Antibody variants against an HTH deoR-type domain-containing protein from Dactylosporangium

Target sequence: MTGAITVLPELRHRWIVEQVLTVGAVTVREVAQRFHVSASTANRDCDRVGTRIGRRVHGGIVRDPL

Starting antibody Fv: VH: QVQLVQSGAEVKKPGSSVKVSCKASGGIFISPSFSWVRQAPGQGLEWMGWILSDSGNTNYAQKFQGRVIITADESSNTAYMELNSLKSEDTAVYYCAKRRIDPDYDGDEESFKITFIWGQGTMVTVSS VL: DIVLTQTPLSLPVSLGDQASISCRSSQSLLYFDGHNWLHWYLQKPGQSPKLLIYKASKRESGVPDRFSGSGSGTDFTLKISRVEAEDLGVYFCSQGLGKPPITFGAGTKLELK

A model of the two together, with the target as the first chain:
Amino acid sequence: MTGAITVLPELRHRWIVEQVLTVGAVTVREVAQRFHVSASTANRDCDRVGTRIGRRVHGGIVRDPL
Amino acid sequence: QVQLVQSGAEVKKPGSSVKVSCKASGGIFISPSFSWVRQAPGQGLEWMGWILSDSGNTNYAQKFQGRVIITADESSNTAYMELNSLKSEDTAVYYCAKRRIDPDYDGDEESFKITFIWGQGTMVTVSS
Amino acid sequence: DIVLTQTPLSLPVSLGDQASISCRSSQSLLYFDGHNWLHWYLQKPGQSPKLLIYKASKRESGVPDRFSGSGSGTDFTLKISRVEAEDLGVYFCSQGLGKPPITFGAGTKLELK
């Protein structure tokens, strides 16, 4: 990486939604790695998105929190 | 604004294969999924499957499992649908589509608006 | 798979008529978020489907207010208060954008008598 280029939270959240809907889950680690953000930032992203499209679980989000 | 442009119409013989392309352009979206949906003449819409273009993960409708291969090229933002062992009943318009995901603030807390953006369609005719 | 059953399959009308199209789902489409994840599309001859109504009742931008959607759970209705020539075509309900497989109703052809 040539620098710390921050992808806007809304764009990170869209990616998270795509993962949850298509794959069925996403992890905090995946978010952090994909966007080069801290674990605490990735956790906040998952907290925000998880209340809207799935079930927030330890370490990520699942699509159908049976 | 994201636009989906598909490859041109094709005429194929029974038993052959077809590969249709779909290029997404416009906007700066991190929206990796592509779906393929087909419509035979005078018939309804039939979902074939989708792919995440960045990971290559796929999900195929059971009817097409084993005959359809959906691939993607992340660098060109292009998805491909290949249908093998073509039969006359595969004559249809093939659409690519992408999920459009926007914030949706509707009386309740934050939510998402999740809809499709459709390509123009590709006519595939299977005849001898 | 969730089956969407549309009625009628053909709806002959005169211009200016009110039209009503039903979509019945084999399972509830009321998601735990409180929304009904059912959408309505119009497909005109030679064109790709165009979104009219999302989440059962919300009108897409640019869609005239003569279109309205209603219903919850398993029973949904699309109404057109005064049919215009540009409204002719095939109407589909759909579901599954949040969880595959995506399924569609068989369609309702709105056509002149």

All structures and outcomes here are model predictions, untested by experiment. Antibody residues are marked H: (heavy) or L: (light) and numbered sequentially along each chain; unprefixed residues belong to the target.

Q: In what direction, if any, would H:I30K/H:L52I/H:I114Y move binding to the target?

A: Sharply downward, the prediction says. In the starting design, H:I30 in CDR-H1 rests against W15 and F35, H:L52 in CDR-H2 against T22, and H:I114 in CDR-H3 against L21. The variant cannot be placed reliably. Charged lysine may suit the aromatic patch poorly, but no swap can be singled out.

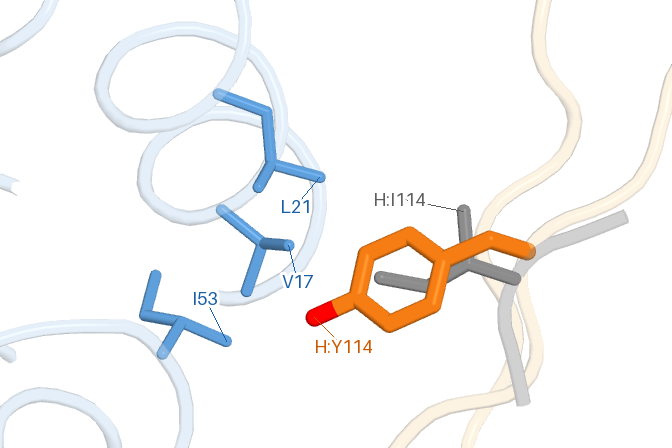
H:I114Y near V17, L21 and I53, with the old side chain gray, the new one orange and target residues blue. Each close-up shows one of several predicted models, with close polar atoms joined by dashes; the description keeps to bonds found in a majority of the models.

Q: Can you tell me how binding shifts, if at all, with H:I101K/H:E110D/L:F32H/L:G98H?

A: Predicted binding hardly shifts, though the antibody sits differently. H:I101 lies against R14, V17 and E18, whereas lysine there pairs with D64. Shortening H:E110 loses its salt bridges to R48 and R52. L:H32 trades contact with I53 and G54 for a hydrogen bond to R55, and L:H98 bonds to R63 through its backbone. Gains may offset losses, and the starting design stays.

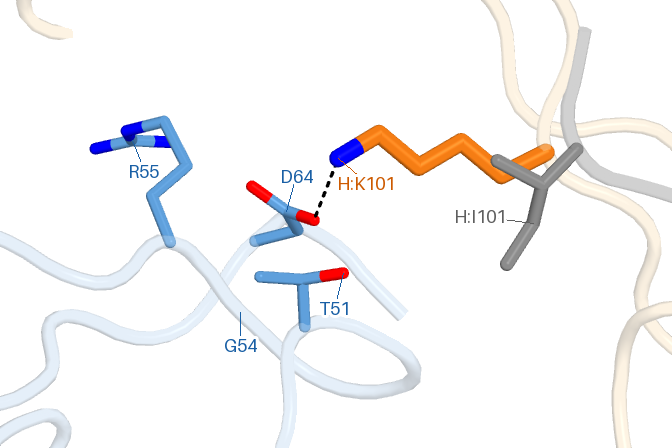
H:I101K with T51, G54, R55 and D64, the old binder overlaid on the new pose.

Q: Is H:L52Y/H:D102N a poorer binder than the best design so far?

A: Yes, it is predicted to be far poorer, with no dependable pose. Tyrosine may crowd T22 where leucine fits, and neutral asparagine cannot keep the salt bridge from H:D102 to R14. Either could matter.

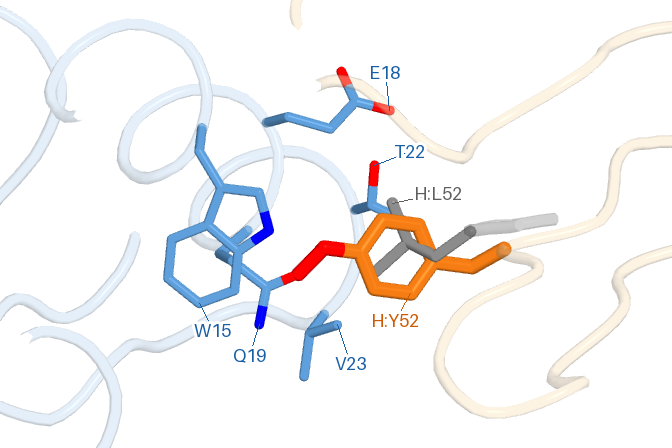
H:L52Y beside W15, E18, Q19, T22 and V23.

Q: Does H:L52F/H:I101T/H:D102I/L:F32L weaken the interaction with the target?

A: Yes, the modelled interaction weakens greatly, and its geometry is uncertain. Again a ring replaces H:L52 and the charge facing R14 disappears. Threonine at H:101 and leucine at L:32 also offer less nonpolar surface to V17 and I53, respectively, which may add to the loss.

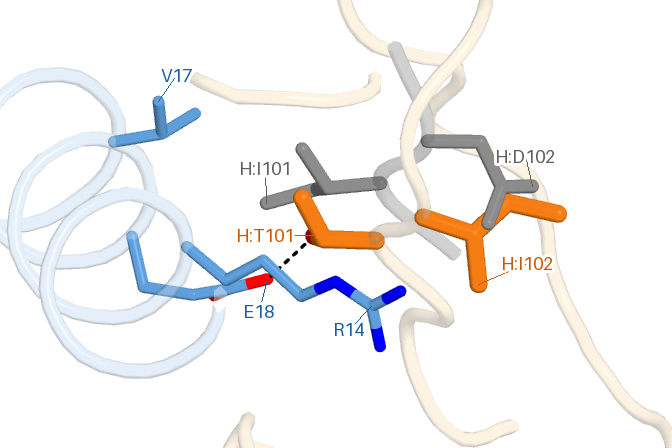
H:I101T/H:D102I near R14, V17 and E18.

Q: Is H:S33N/H:I114L/L:F32Q/L:G98E affinity-enhancing, affinity-reducing or neutral?

A: Affinity-reducing, by prediction. The swaps alter the serine that hydrogen-bonds to E18, reshape the side chain against L21, remove the ring beside I53 and G54, and add an acid near L21 and R63. Without a trustworthy pose, the cause stays open.

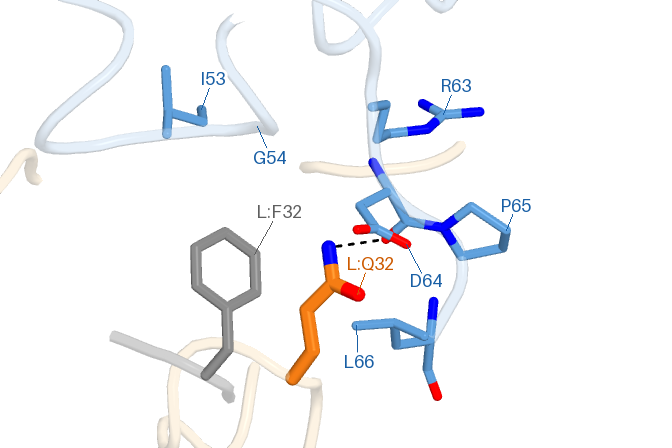
L:F32Q with I53, G54 and R63 through L66.

Q: Does H:L52I/H:R99K/H:F112E/L:G98S hurt binding?

A: Yes, it badly hurts predicted binding, and no clear pose emerges. H:F112 normally covers V17, V49 and R52, a largely nonpolar patch where glutamate is probably costly. H:R99, which pairs with E18 and hydrogen-bonds to T22, changes too, so the blame may be shared.

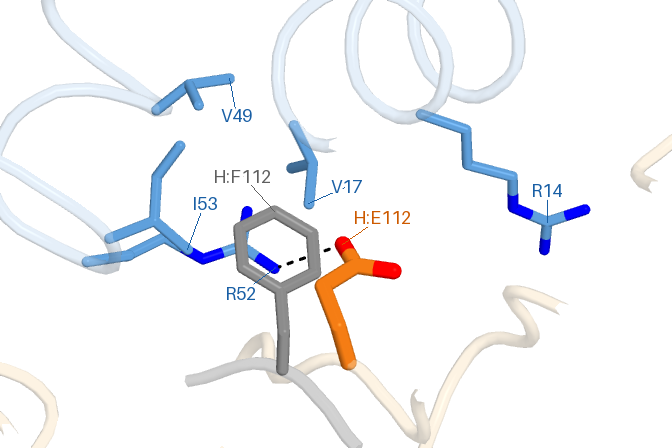
H:F112E among R14, V17, V49, R52 and I53.

Q: Which way, if any, would H:I28T/H:P32V/H:N57K move binding?

A: Upward in the model, making this the best design so far. The swapped residues do little directly: H:T28 loses a faint contact with L11, H:V32 touches E18 less than proline did, and H:K57 still only grazes V23. Elsewhere, L:L30 gains a backbone hydrogen bond with L66 and L:Y31 meets D64, while the H:D102 salt bridge to R14 and the L:F32 contact with G54 go. Replacing rigid proline may let the antibody resettle.

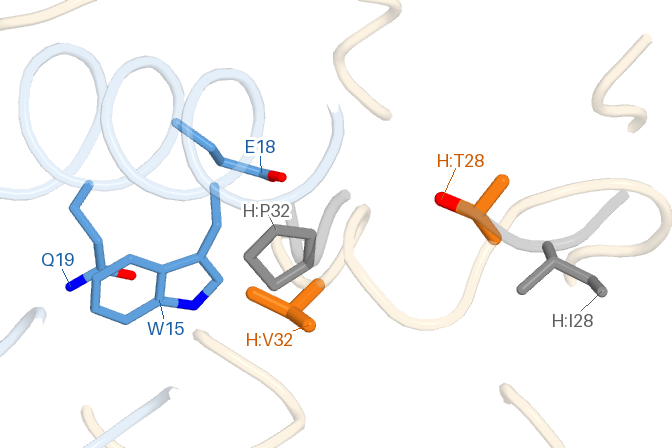
H:P32V/H:I28T with W15, E18 and Q19.

Q: How does binding shift, if at all, with H:E110D/H:I114K/L:Y31W?

A: Computed binding shifts downward, and the placement is unreliable. Aspartate may fall short of R52, which H:E110 reaches, and lysine brings a charge beside L21. Tryptophan may be too bulky where L:Y31, in CDR-L1, lies along R63, D64 and P65.

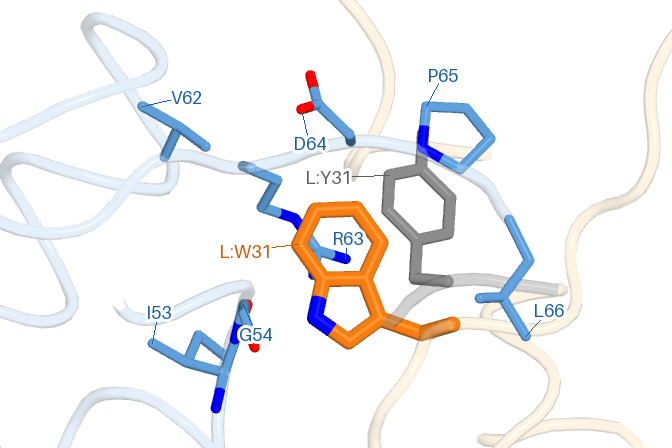
L:Y31W near I53, G54 and V62 through L66, the variant overlaid on the earlier design's pose.

Q: Is H:I114E/L:D33Q a poorer binder than the best design so far?

A: No, it is predicted to be about equivalent and is not kept. H:E114 still rests on L21, so that contact does not strictly require a hydrophobic residue. L:Q33 stays against R52 but loses aspartate's salt bridge to R63. New contacts from L:F32 to L21 and I53 may compensate, while L:Y31 replaces L:L30 at L66.

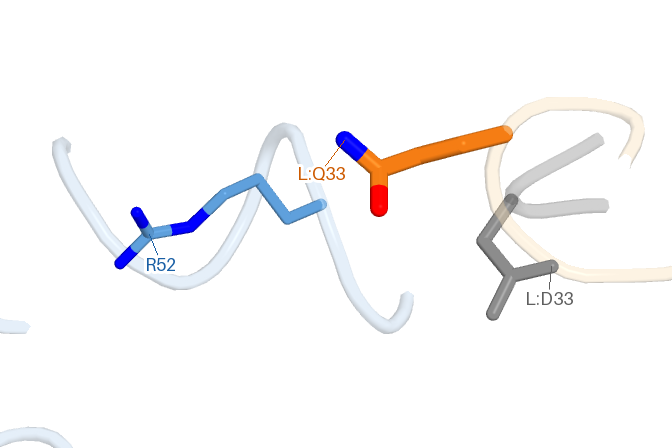
L:D33Q beside R52, the old binder overlaid on the new pose.

Q: Does H:R99L/L:D33G weaken the interaction?

A: No, the predicted interaction tightens, and both swaps are carried forward. H:R99 gives up hydrogen bonds to T22 and the L21 backbone, leaving a leucine that only brushes E18, L21 and T22. L:G33 drops the R63 salt bridge. Meanwhile H:I101 gains contact with R14, and L:F32 with I53 and R63, although L:L30 leaves L66. Smaller, uncharged residues may let their neighbours settle closer.

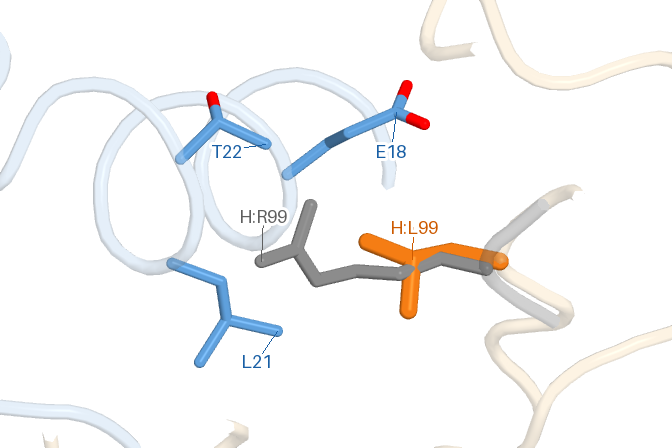
H:R99L next to E18, L21 and T22.

Q: How would you classify H:D54N/H:F112A/L:F32W/L:L97D: affinity-enhancing, affinity-reducing or neutral?

A: Strongly affinity-reducing in the prediction, with no credible pose. H:D54 hydrogen-bonds to W15 and pairs with R34, and asparagine lacks its charge. Alanine probably leaves V17 and V49 uncovered. The light-chain swaps add bulk by I53 and a charge near L21, and may also contribute.

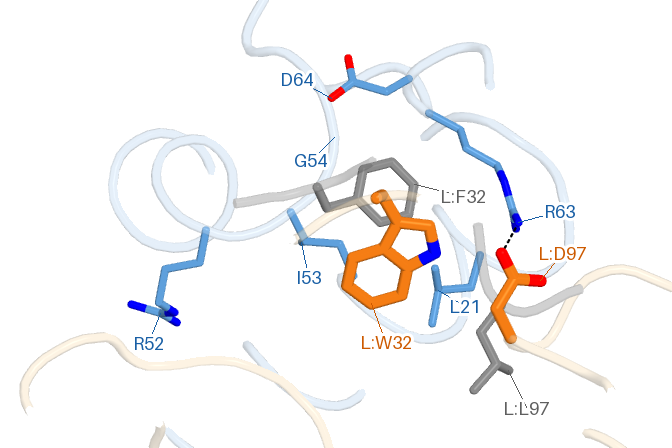
L:F32W/L:L97D near L21, R52, I53, G54, R63 and D64.

Q: Does H:D102T/L:G96L hurt binding?

A: No, modelled binding is essentially unchanged, so neither swap is adopted here. H:D102 only skims R14 in this background, as does threonine, and L:96 has no lasting target contact either way. Contacts gained at W15 and lost at V49 may roughly cancel.

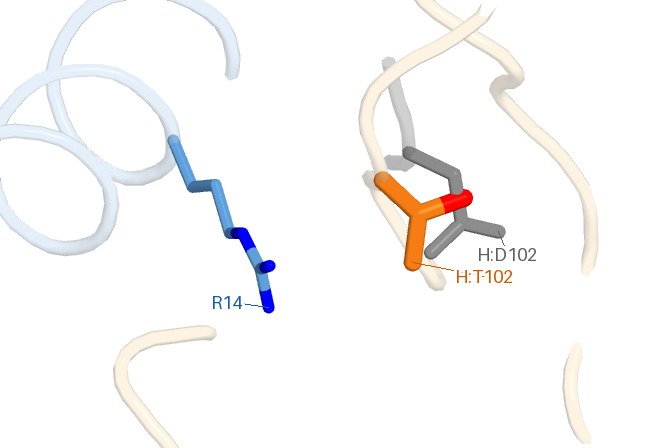
H:D102T beside R14.

Q: In what direction, if any, would H:L52S/H:F112H/L:F32Q/L:G33H move binding?

A: Downward, as computed. H:S52 keeps only slight contact with T22, and H:H112 hydrogen-bonds to R52 but lets go of V49. L:Q32 trades broad contact with I53, G54, R63 and D64 for a hydrogen bond to the G54 backbone. L:H33 adds bonds to the T51 and G54 backbones, yet these polar gains apparently do not repay the lost nonpolar contact.

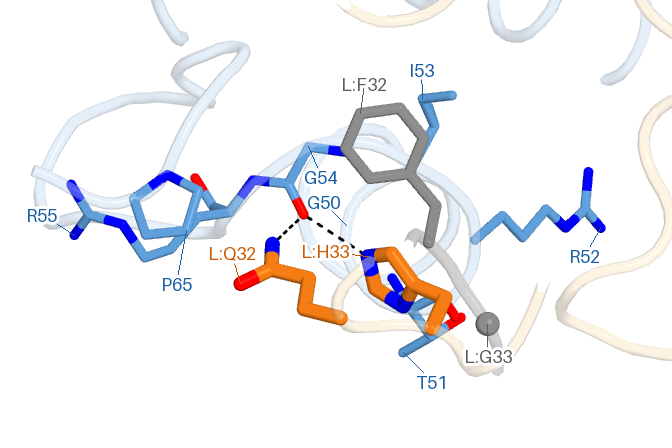
L:F32Q/L:G33H with G50 through R55 and P65, the old binder overlaid on the new pose.

Q: Can you say how binding shifts, if at all, with L:Y31L/L:F32I?

A: It stays about level in the prediction, and the best design so far stands. L:Y31 has no stable contact at this stage, whereas leucine reaches L66. L:I32 keeps D64 but loses I53, G54 and R63. The ring seems dispensable here, perhaps because its neighbour compensates.

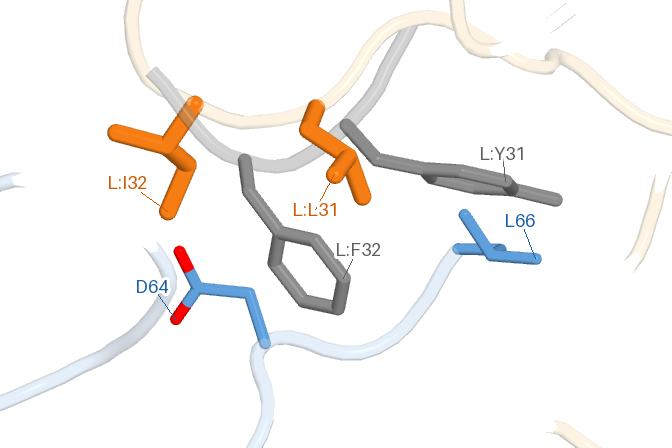
L:F32I/L:Y31L with D64 and L66, the old binder overlaid on the new pose.

Q: Is H:D104E/H:D108G/L:G96L/L:K99R a poorer binder than the best design so far?

A: No, it is a better predicted binder and takes over. None of the new residues holds a steady target contact, and L:K99 only grazed L66. Elsewhere H:F29 meets V7, H:I30 meets W15 and H:L99 meets L21, while L:P100 leaves R63. The effect looks indirect, perhaps through the shapes of CDR-H3 and CDR-L3.

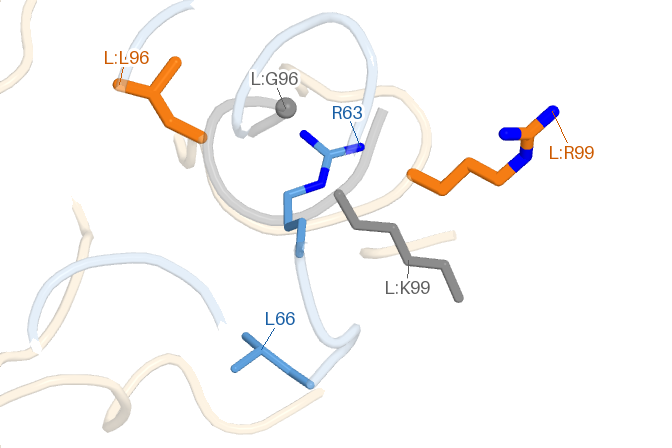
L:K99R/L:G96L with R63 and L66.

Q: Does H:S33T/H:D54E weaken the interaction?

A: Yes, the computed interaction weakens, although the local contacts look favorable. H:T33 keeps the hydrogen bonds to E18 and adds contact with T22, while the longer H:E54 forms a salt bridge with R34. H:F29 loses V7 and H:L99 loses L21, but the contacts do not clearly explain the decline.

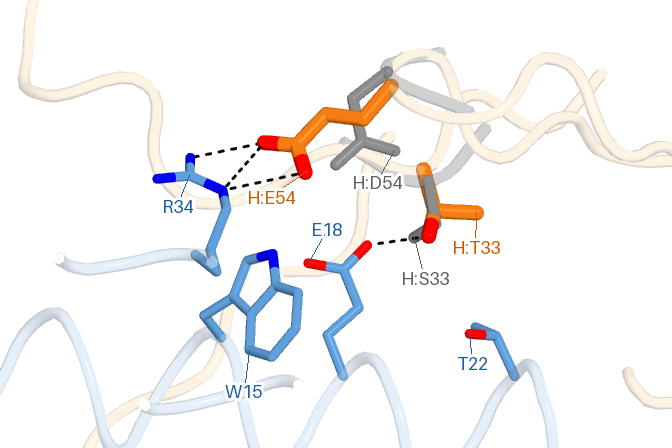
H:S33T/H:D54E near W15, E18, T22 and R34.

Q: Is H:S33F/H:R100L/H:E109N/H:F116L affinity-enhancing, affinity-reducing or neutral?

A: It is predicted to be affinity-enhancing, and all four swaps are kept. H:F33 loses serine's side-chain hydrogen bond to E18 but retains the backbone one and lies across E18 and T22. H:V32 gains W15, and the three CDR-H3 swaps make no lasting target contact. The V7 and L21 contacts lost with H:S33T/H:D54E vanish here too, so those losses alone cannot explain that result. The ring may help, but it is never tested alone.

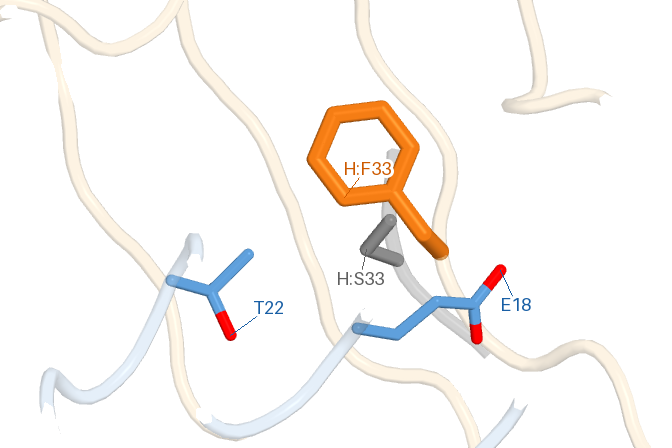
H:S33F beside E18 and T22.

The overall best design combines H:I28T/H:P32V/H:N57K, H:R99L/L:D33G, H:D104E/H:D108G/L:G96L/L:K99R and H:S33F/H:R100L/H:E109N/H:F116L. It is predicted to bind far better than the start, with a confidently modelled interface.

Final sequence: VH: QVQLVQSGAEVKKPGSSVKVSCKASGGTFISVFFSWVRQAPGQGLEWMGWILSDSGKTNYAQKFQGRVIITADESSNTAYMELNSLKSEDTAVYYCAKLLIDPEYDGGNESFKITLIWGQGTMVTVSS VL: DIVLTQTPLSLPVSLGDQASISCRSSQSLLYFGGHNWLHWYLQKPGQSPKLLIYKASKRESGVPDRFSGSGSGTDFTLKISRVEAEDLGVYFCSQLLGRPPITFGAGTKLELK

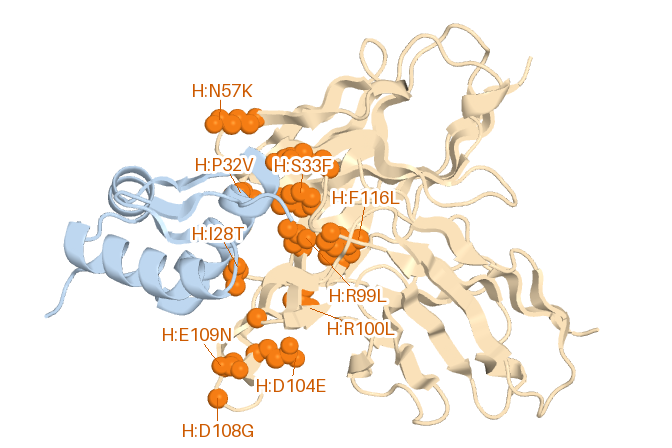
The whole final complex, with the target pale blue, the binder pale orange and side chains that differ from the start as orange spheres.

The predictions favor nonpolar cover for the target's helices: H:I30 on V7, L11, W15 and F35; H:F33, H:W50 and H:L52 around T22; H:I101 on R14, V17 and E18; H:F112 on V17, V49, R52 and I53; and H:I114 and L:L97 on L21. E18 takes hydrogen bonds from H:S31 and the backbone of H:V32 and H:F33. Acids meet the target's arginines, with H:D54 at R34, H:D102 at R14 and H:E110 at R48, though the R14 pairing comes and goes. On the target's loops, L:F32 covers I53 and G54, L:Y31 lies along D64 to L66, and the CDR-L3 backbone bonds to R63.

The predictions argue against replacing H:L52, H:D54 or H:F112, since every variant that does so fares worse, though always alongside other swaps. They also discourage trading nonpolar contact for extra hydrogen bonds. H:I114 and L:F32 tolerate some changes, and the favored design has small glycine at L:33 and uncharged leucine at H:99.